Designing a small helical binder for an Acidihalobacter phosphatase

The starting design is a 79-residue minibinder: SEEEEEELEAIVRRIKRAIFKIAKALQRRSKDKNLSPEEKKRIKKAKRALDKFARRVYDVVSYIEEHYGDDRLSELFKF

Its target is a phosphatase from Acidihalobacter, or possibly one domain of it: MHTTSAIESILNVRHIGPDLLLGGQPSEDELRAVAAAGYTHVVNLALLDPAYCLPDEAGLAAALGLHYRHIPVDFDAPQLADLDAFATAAEAADRLFLHCAMNYRATAFATLWLERDRGWPRAQADALIADVWEPYGAWPAFISRARREWFSR

A model of the two together, with the target as the first chain:
């Protein structure tokens, strides 16, 4: 047995090429590891839920030299405007860590953006989502709506 | 009542925290490169079961909110 790096302990972590990291809510030490690995930007899609949020993630990110953007995505009511905000932040990021609580929202957002703006085939996008979770609640409809309406924006 | 809604929210938050902690523990275990194929299979099955449990919690809370409204939520959780 050997110790994994703190990045690899991030819940449901996924490496998407060299410049995109997906995951669940990081601990403070995990966020420090993200900065040490050379990521430059953090986008947090979670609501600030006391069950898992850090006391001051924005302040810690700033202290680590990370550009931080909080785009609170309501799990029950994701919006196309949330995708617009994410895409703007993602286009500005050299190396991005995108997270939420469990990587459910983050994976859905990332794969929609990769499919629309980075040439991913739909089958590849669907495979990444399925590797992390089977969408439920508002999410199957939201993903379909994004593909119909957000892709033409 | 607002008190009863706050109690439901606190219970749900505790369940979410437990789900998050269990998921982290399973992930830590899954990274042991000396795992047998059977152990890997059991961990993967446990992760799927945890995701299904999270969905069930979501469905139950949604059912309560849909069918009992704010005024009736507390009736389900008084002991």
């Amino acid at each position: 047995m050997h110790t994994t790096s703190a990045i690899e302990s991030i819940l449901n972590v996924r490496h998407i090429g060299p410049d995109l990291l997906l995951g669940g809510q990081p601990s403070e030490d995990e966020l420090r590891a993200v900065a040490a690995a050379g990521y430059t930007h953090v986008v947090n899609l979670a609501l600030l839920d006391p069950a898992y949020c850090l006391p001051d993630e924005a302040g810690l990110a700033a202290a680590l030299g990370l550009h931080y953007r909080h785009i609170p995505v309501d799990f029950d009511a994701p919006q196309l405007a949330d995708l617009d905000a994410f895409a703007t932040a993602a286009e500005a990021a050299d190396r991005l860590f995108l997270h939420c609580a469990m990587n459910y929202r983050a994976t859905a957002f990332a794969t929609l953006w990769l499919e629309r703006d980075r040439g991913w085939p739909r089958a590849q996008a669907d495979a990444l989502i399925a590797d992390v979770w089977e969408p439920y609640g508002a999410w199957p409809a939201f993903i379909s709506r994004a593909r119909r309406e957000w892709f033409s924006r | 009542s607002e008190e009863e809604e706050e109690e439901l929210e606190a219970i749900v938050r505790r369940i979410k925290r437990a789900i998050f902690k269990i998921a982290k523990a399973l992930q830590r275990r899954s990274k042991d490169k000396n795992l047998s194929p059977e152990e890997k299979k059991r961990i993967k099955k446990a992760k799927r079961a945890l995701d299904k449990f999270a969905r069930r919690v979501y469905d139950v809370v949604s059912y309560i909110e849909e069918h009992y409204g704010d005024d009736r939520l507390s009736e389900l959780f008084k002991f």

All structures and binding outcomes here are computed predictions, not measurements.

Along the binder's first helix, R13 and K16 form salt bridges with target D49, while F20, A23, K24 and Q27 gather around target L11. R17, K24, Q27 and K31 hydrogen-bond to the target's backbone. On the second helix, D51 hydrogen-bonds to target Y104, and R55 and Y58 rest against target Y136.

Each variant is compared with the parent, the best design so far, and its replacements are kept only if it becomes the new parent. Replacements always refer to binder residues.

What do K16R and N34S do to the starting design? Predicted affinity stays about level. Arginine keeps the positive charge and the salt bridge to target D49, while loop position 34 makes no lasting contact with either side chain.

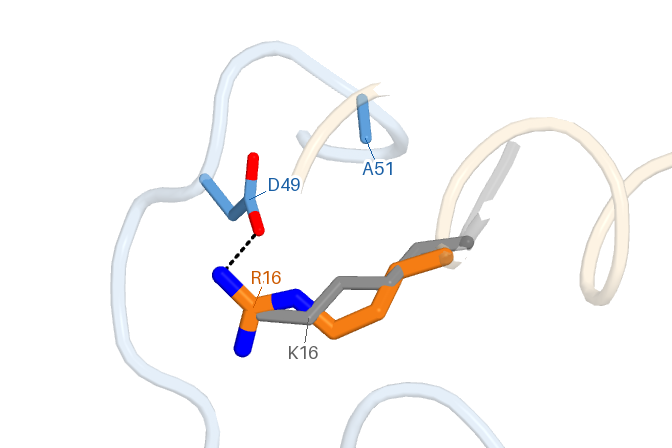
K16R, with the old side chain in gray, the new in orange, and target D49 and A51 in blue. These views use one predicted model apiece and draw its polar contacts as dashes; only those that persist from model to model count as bonds in the text.

How do R13Q and Y58W fare? The variant comes out behind in the prediction. Glutamine reduces the salt bridge with target D49 to a hydrogen bond. Tyrosine lies against target F75, Y136 and G137 and hydrogen-bonds to D76, whereas tryptophan only leans on D76. Either loss could matter.

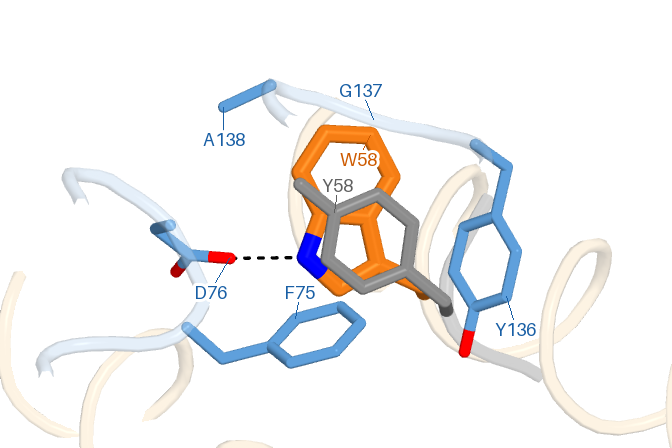
Y58W near target F75, D76 and Y136.

What follows from R17W with Y58I? Predicted affinity falls. Tryptophan gives up arginine's hydrogen bond to the backbone of target A51, and the shorter isoleucine only grazes target Y136. Hydrophobic character alone does not seem to replace either fit.

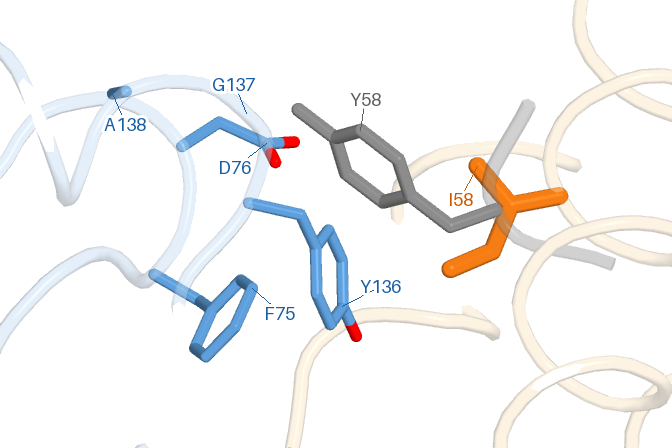
Y58I with target F75, D76 and Y136.

Suppose D32F, D51V and Y58K arrive together: what happens? The variant roughly ties with the parent. Valine loses the hydrogen bond to target Y104, and loop position 32 stays uninvolved. Lysine exchanges tyrosine's contacts for a salt bridge with target D76, which may offset the losses.

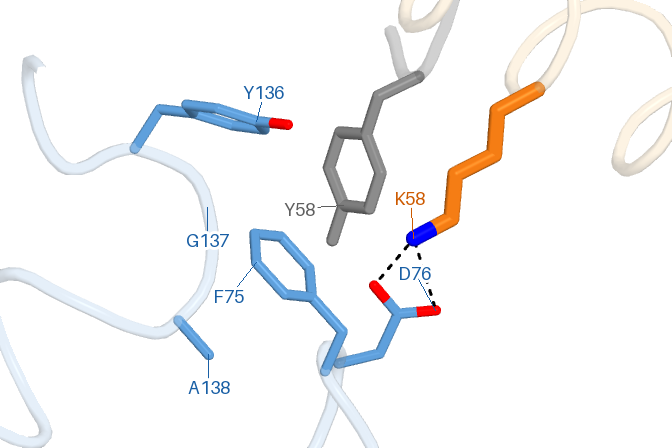
Y58K alongside target F75, D76 and Y136.

How does the first helix take R17Y, A23I and K31H? The modelled interface deteriorates sharply. The new residues still touch target A51, L11 and E8, respectively, but the hydrogen bonds to the backbone of A51 and E8 disappear. Branched isoleucine might also crowd a space that suits alanine.

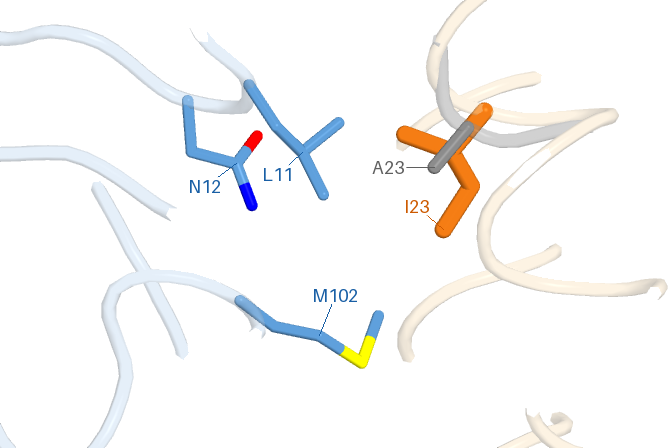
A23I among target L11, N12 and M102.

What is the effect of K16N and R55W? This is a poorer predicted binder. Short, neutral asparagine loses the salt bridge to target D49, and tryptophan simply takes arginine's place against target Y136. Binder Q27 also loses its bond to the backbone of target E8.

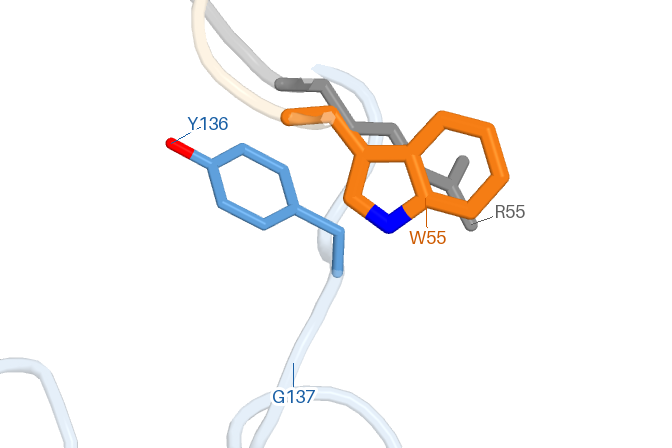
R55W beside target Y136 and G137.

Near the C terminus, what do F77A and F79V change? Predicted affinity rises, and this variant becomes the parent. Neither position holds the target steadily, before or after. Elsewhere, binder K16 now touches target Y52, and binder R17 bonds to the backbone of target P50. Removing two bulky rings may let the binder settle differently, but local contacts offer no explanation.

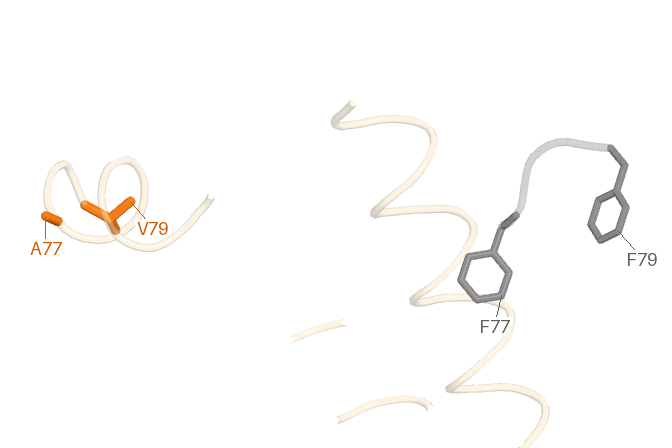
F77A and F79V, with the old binder laid onto the new pose.

Where do K31V, A54L and R55K lead? The variant comes out ahead in the prediction and takes over as parent. On the second helix, alanine only brushes target Y136, while the longer leucine reaches target Y104, plausibly a good hydrophobic match. Positions 31 and 55 keep their target partners, E8 and Y136. Binder A23 gains target M102, and binder Q27 trades hydrogen bonds for packing at target S9 and I10. No single replacement can be credited.

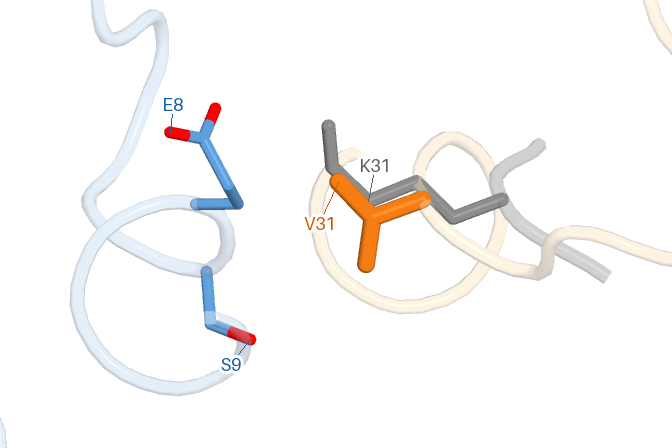
K31V next to target E8 and S9.

What comes of R13F and I64V? The prediction hardly moves. In this parent, R13 rests on target P50 without its earlier salt bridge, so phenylalanine, which covers target P50 and A51, probably sacrifices little. Position 64 stays off the interface.

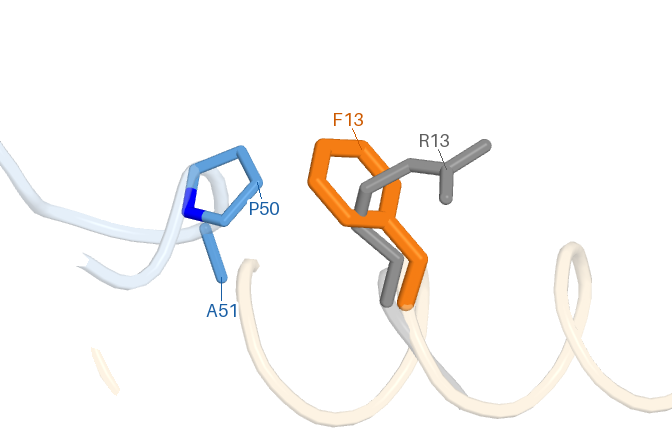
R13F beside target P50 and A51.

How do R48Q, A77Q and K78Y compare with the parent? The variant is less likely to bind, by the model. Position 48 loses its hydrogen bond to the backbone of target A130, and position 78 exchanges a salt bridge with target D74 for contact with L47. Position 77 remains marginal. The lost polar links are a plausible cause.

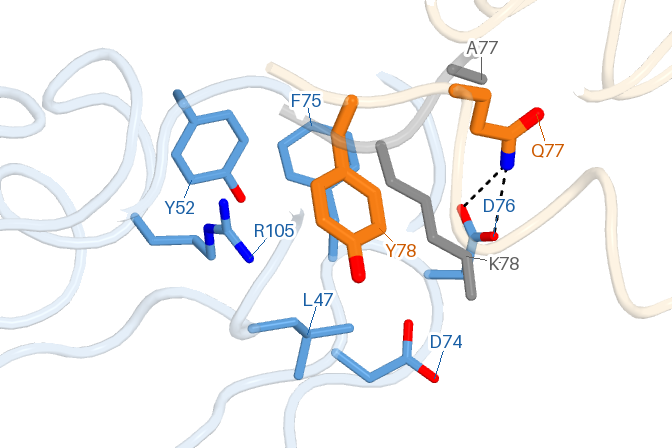
K78Y and A77Q with target L47, D74, F75 and D76.

What about R48K, D51H and Y58M, all on the second helix? Predicted affinity falls steeply. Histidine keeps the bond to target Y104 and adds contact with W133, E134 and Y136. Lysine, however, loses target A130, and methionine scarcely reaches the target surface that tyrosine covers at Y136 and G137.

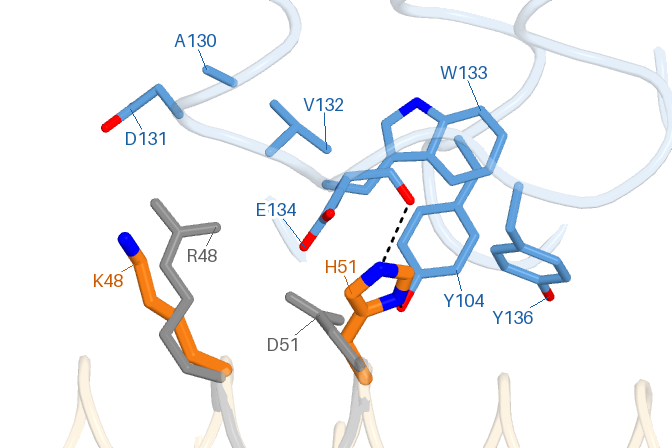
D51H and R48K with target Y104, A130, W133 and E134.

What results from K24Q, Q27M and K78E? The variant is far less likely to bind, by the model, which cannot place it reliably, so only the parent's contacts offer clues. There the lysines pair with target E30 and D74, and Q27 bonds to the backbone of target E8 and N12. The replacements remove one charge, reverse another and discard the bonding amide at position 27.

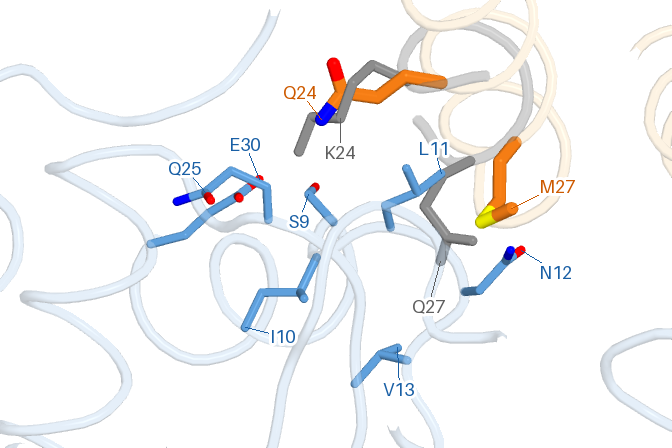
Q27M and K24Q laid onto the earlier design's pose, near target S9, L11, N12 and E30.

How does the binder respond to K16Y, F20L and V79Y? The modelled interface deteriorates. The salt bridge to target D49 goes, and leucine touches target Y52 and M102 but loses L11 and Q25. In this parent, V79 nestles against target F75, M102 and Y104, with a backbone hydrogen bond to R105. The larger tyrosine lies at target Y52 instead, perhaps because it does not fit.

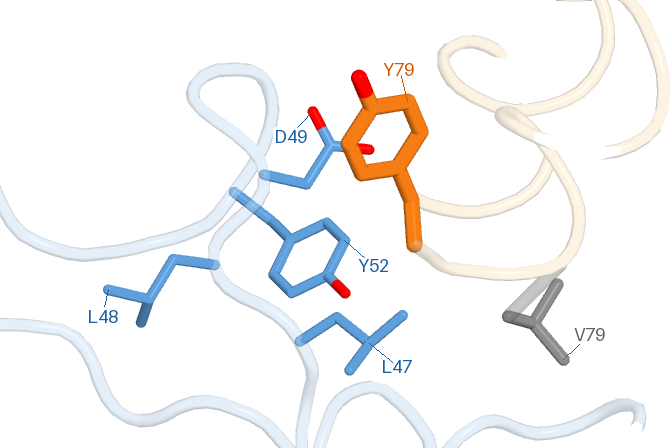
V79Y near target L47, D49 and Y52, with the old binder laid onto the new pose.

What if R13F is paired with Y58M? The result is a much poorer predicted binder. Phenylalanine shifts position 13 from target P50 to D49 and A51, and methionine keeps target Y136 but loses G137. Binder K78 also parts from target D74. Since R13F is tolerated alongside I64V, suspicion falls on Y58M.

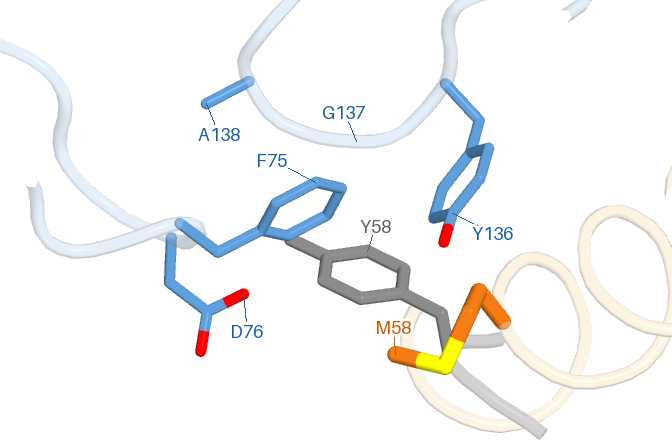
Y58M near target F75, Y136 and G137.

How do K33P and E66D affect the prediction? It is essentially unchanged. Neither the loop position nor the helical one engages the target steadily, before or after.

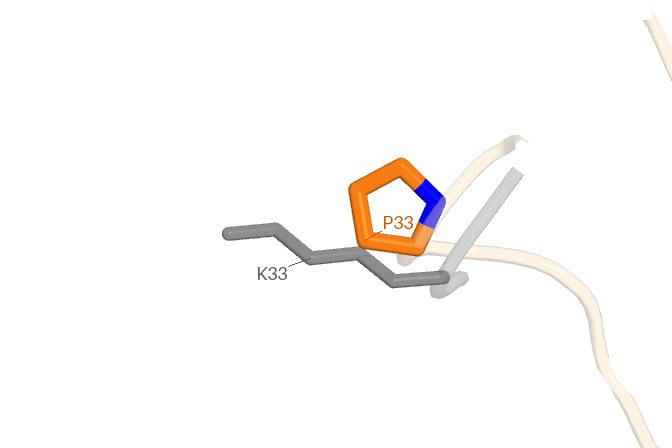
K33P in the binder.

What happens when Y58M comes with K78S? The variant lands far behind in the prediction. Both positions let go of the target, giving up the packing at Y136 and G137 and the salt bridge to D74. Binder A23, K24 and L54 lose contacts too, suggesting a wider loosening.

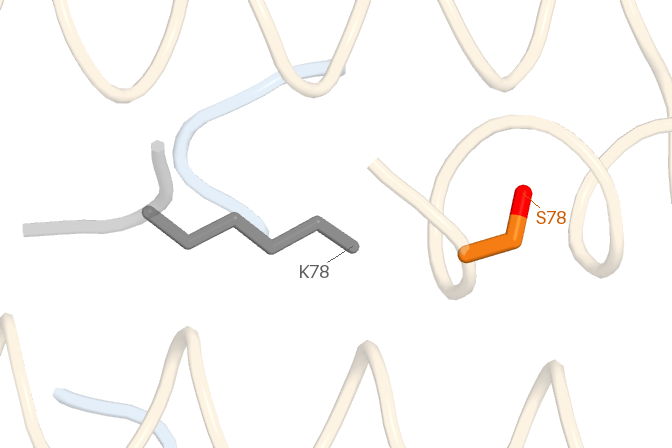
K78S, with the old binder laid onto the new pose.

How do K24L and D51Y perform? Predicted affinity drops a long way. Tyrosine spreads over target W133, E134 and Y136 and bonds to the E134 backbone, but no longer hydrogen-bonds to Y104. Leucine keeps target L11 but cannot bond to the S9 backbone or pair with E30. Broader packing apparently fails to repay these polar losses.

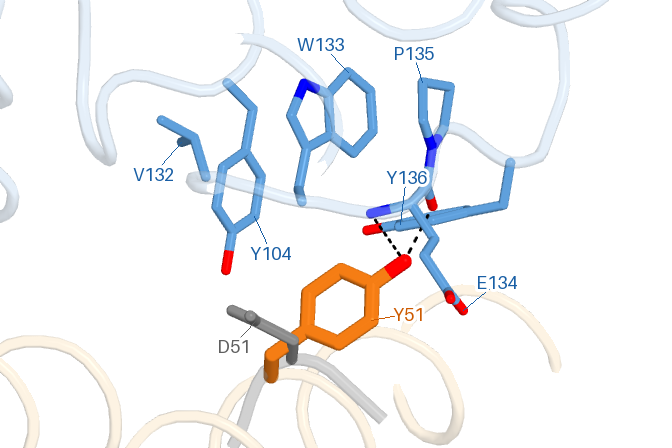
D51Y among target Y104, W133, E134 and Y136.

And K24R with D51H, at the same positions? The modelled interface is about as good as the parent's. Arginine stays on target L11 and bonds to the backbone of Q25 in place of the links to S9 and E30, so that salt bridge looks replaceable. Histidine covers the same surface as tyrosine while retaining the hydrogen bond to target Y104. Keeping these polar groups engaged may explain the tolerance.

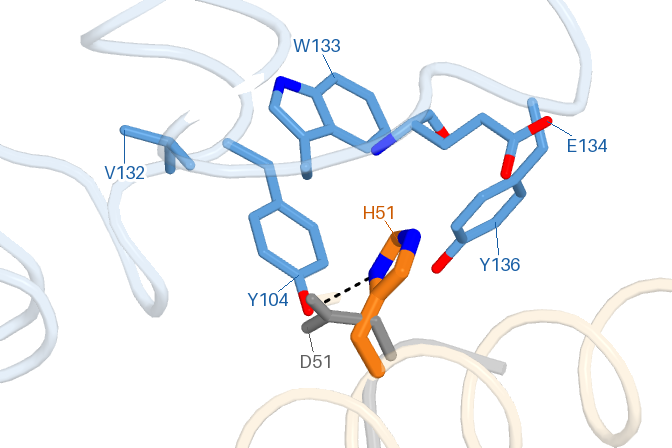
D51H among target Y104, W133, E134 and Y136.

What do V31Y, K55A and Y58R produce? The variant is a poorer predicted binder. Tyrosine adds contact with target T4 and a bond to the E8 backbone, and alanine still touches target Y136. Arginine meets target F75 and hydrogen-bonds to Y136, but loses G137 and brings its positive charge close to target R105, where repulsion may outweigh the gains.

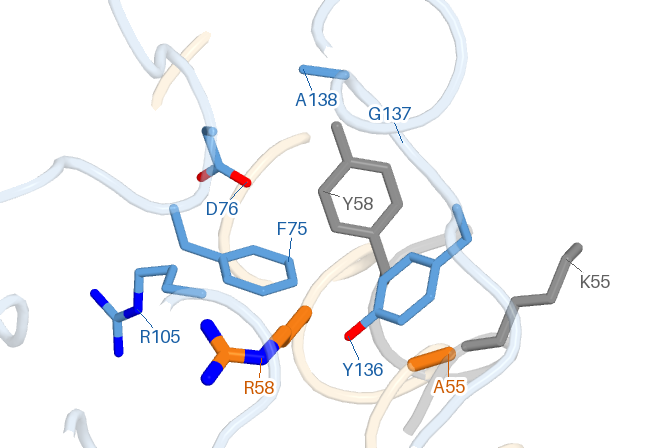
Y58R and K55A with target F75, R105 and Y136.

The best design carries K31V, A54L, R55K, F77A and V79 in place of F79. It is a far better predicted binder than the start, with a confidently modelled interface: SEEEEEELEAIVRRIKRAIFKIAKALQRRSVDKNLSPEEKKRIKKAKRALDKFLKRVYDVVSYIEEHYGDDRLSELAKV

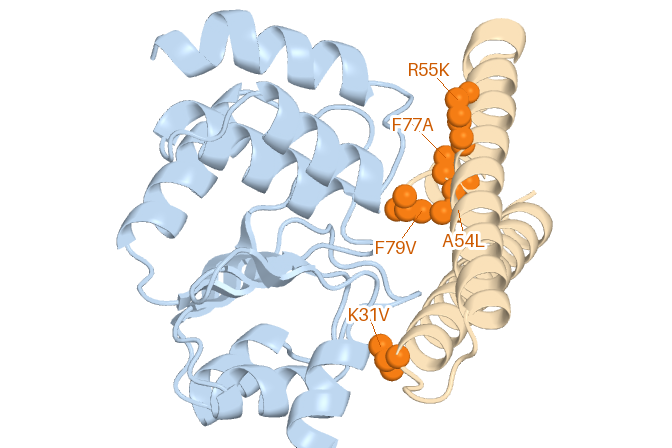
The final complex, with the target pale blue, the binder pale orange and side chains that differ from the start as orange spheres.

On the binder's first helix, the predictions favor aromatic F20 and small A23 against target L11, flanked by polar links: a positive residue at 16 for target D49, lysine or arginine at 24, and Q27 for the target backbone. On the second, they favor R48 toward target A130, aspartate or histidine at 51 and hydrophobic L54 at target Y104, and Y58 across target Y136 and G137. At the tail they favor small A77, K78 facing target D74, and compact V79 against target F75, M102 and Y104.

The predictions discourage trading polar links for bulk, placing large rings at 79, and putting methionine, isoleucine, tryptophan or arginine at 58, where only the lysine variant holds level. Because every variant combines replacements, these preferences for individual positions remain inferences.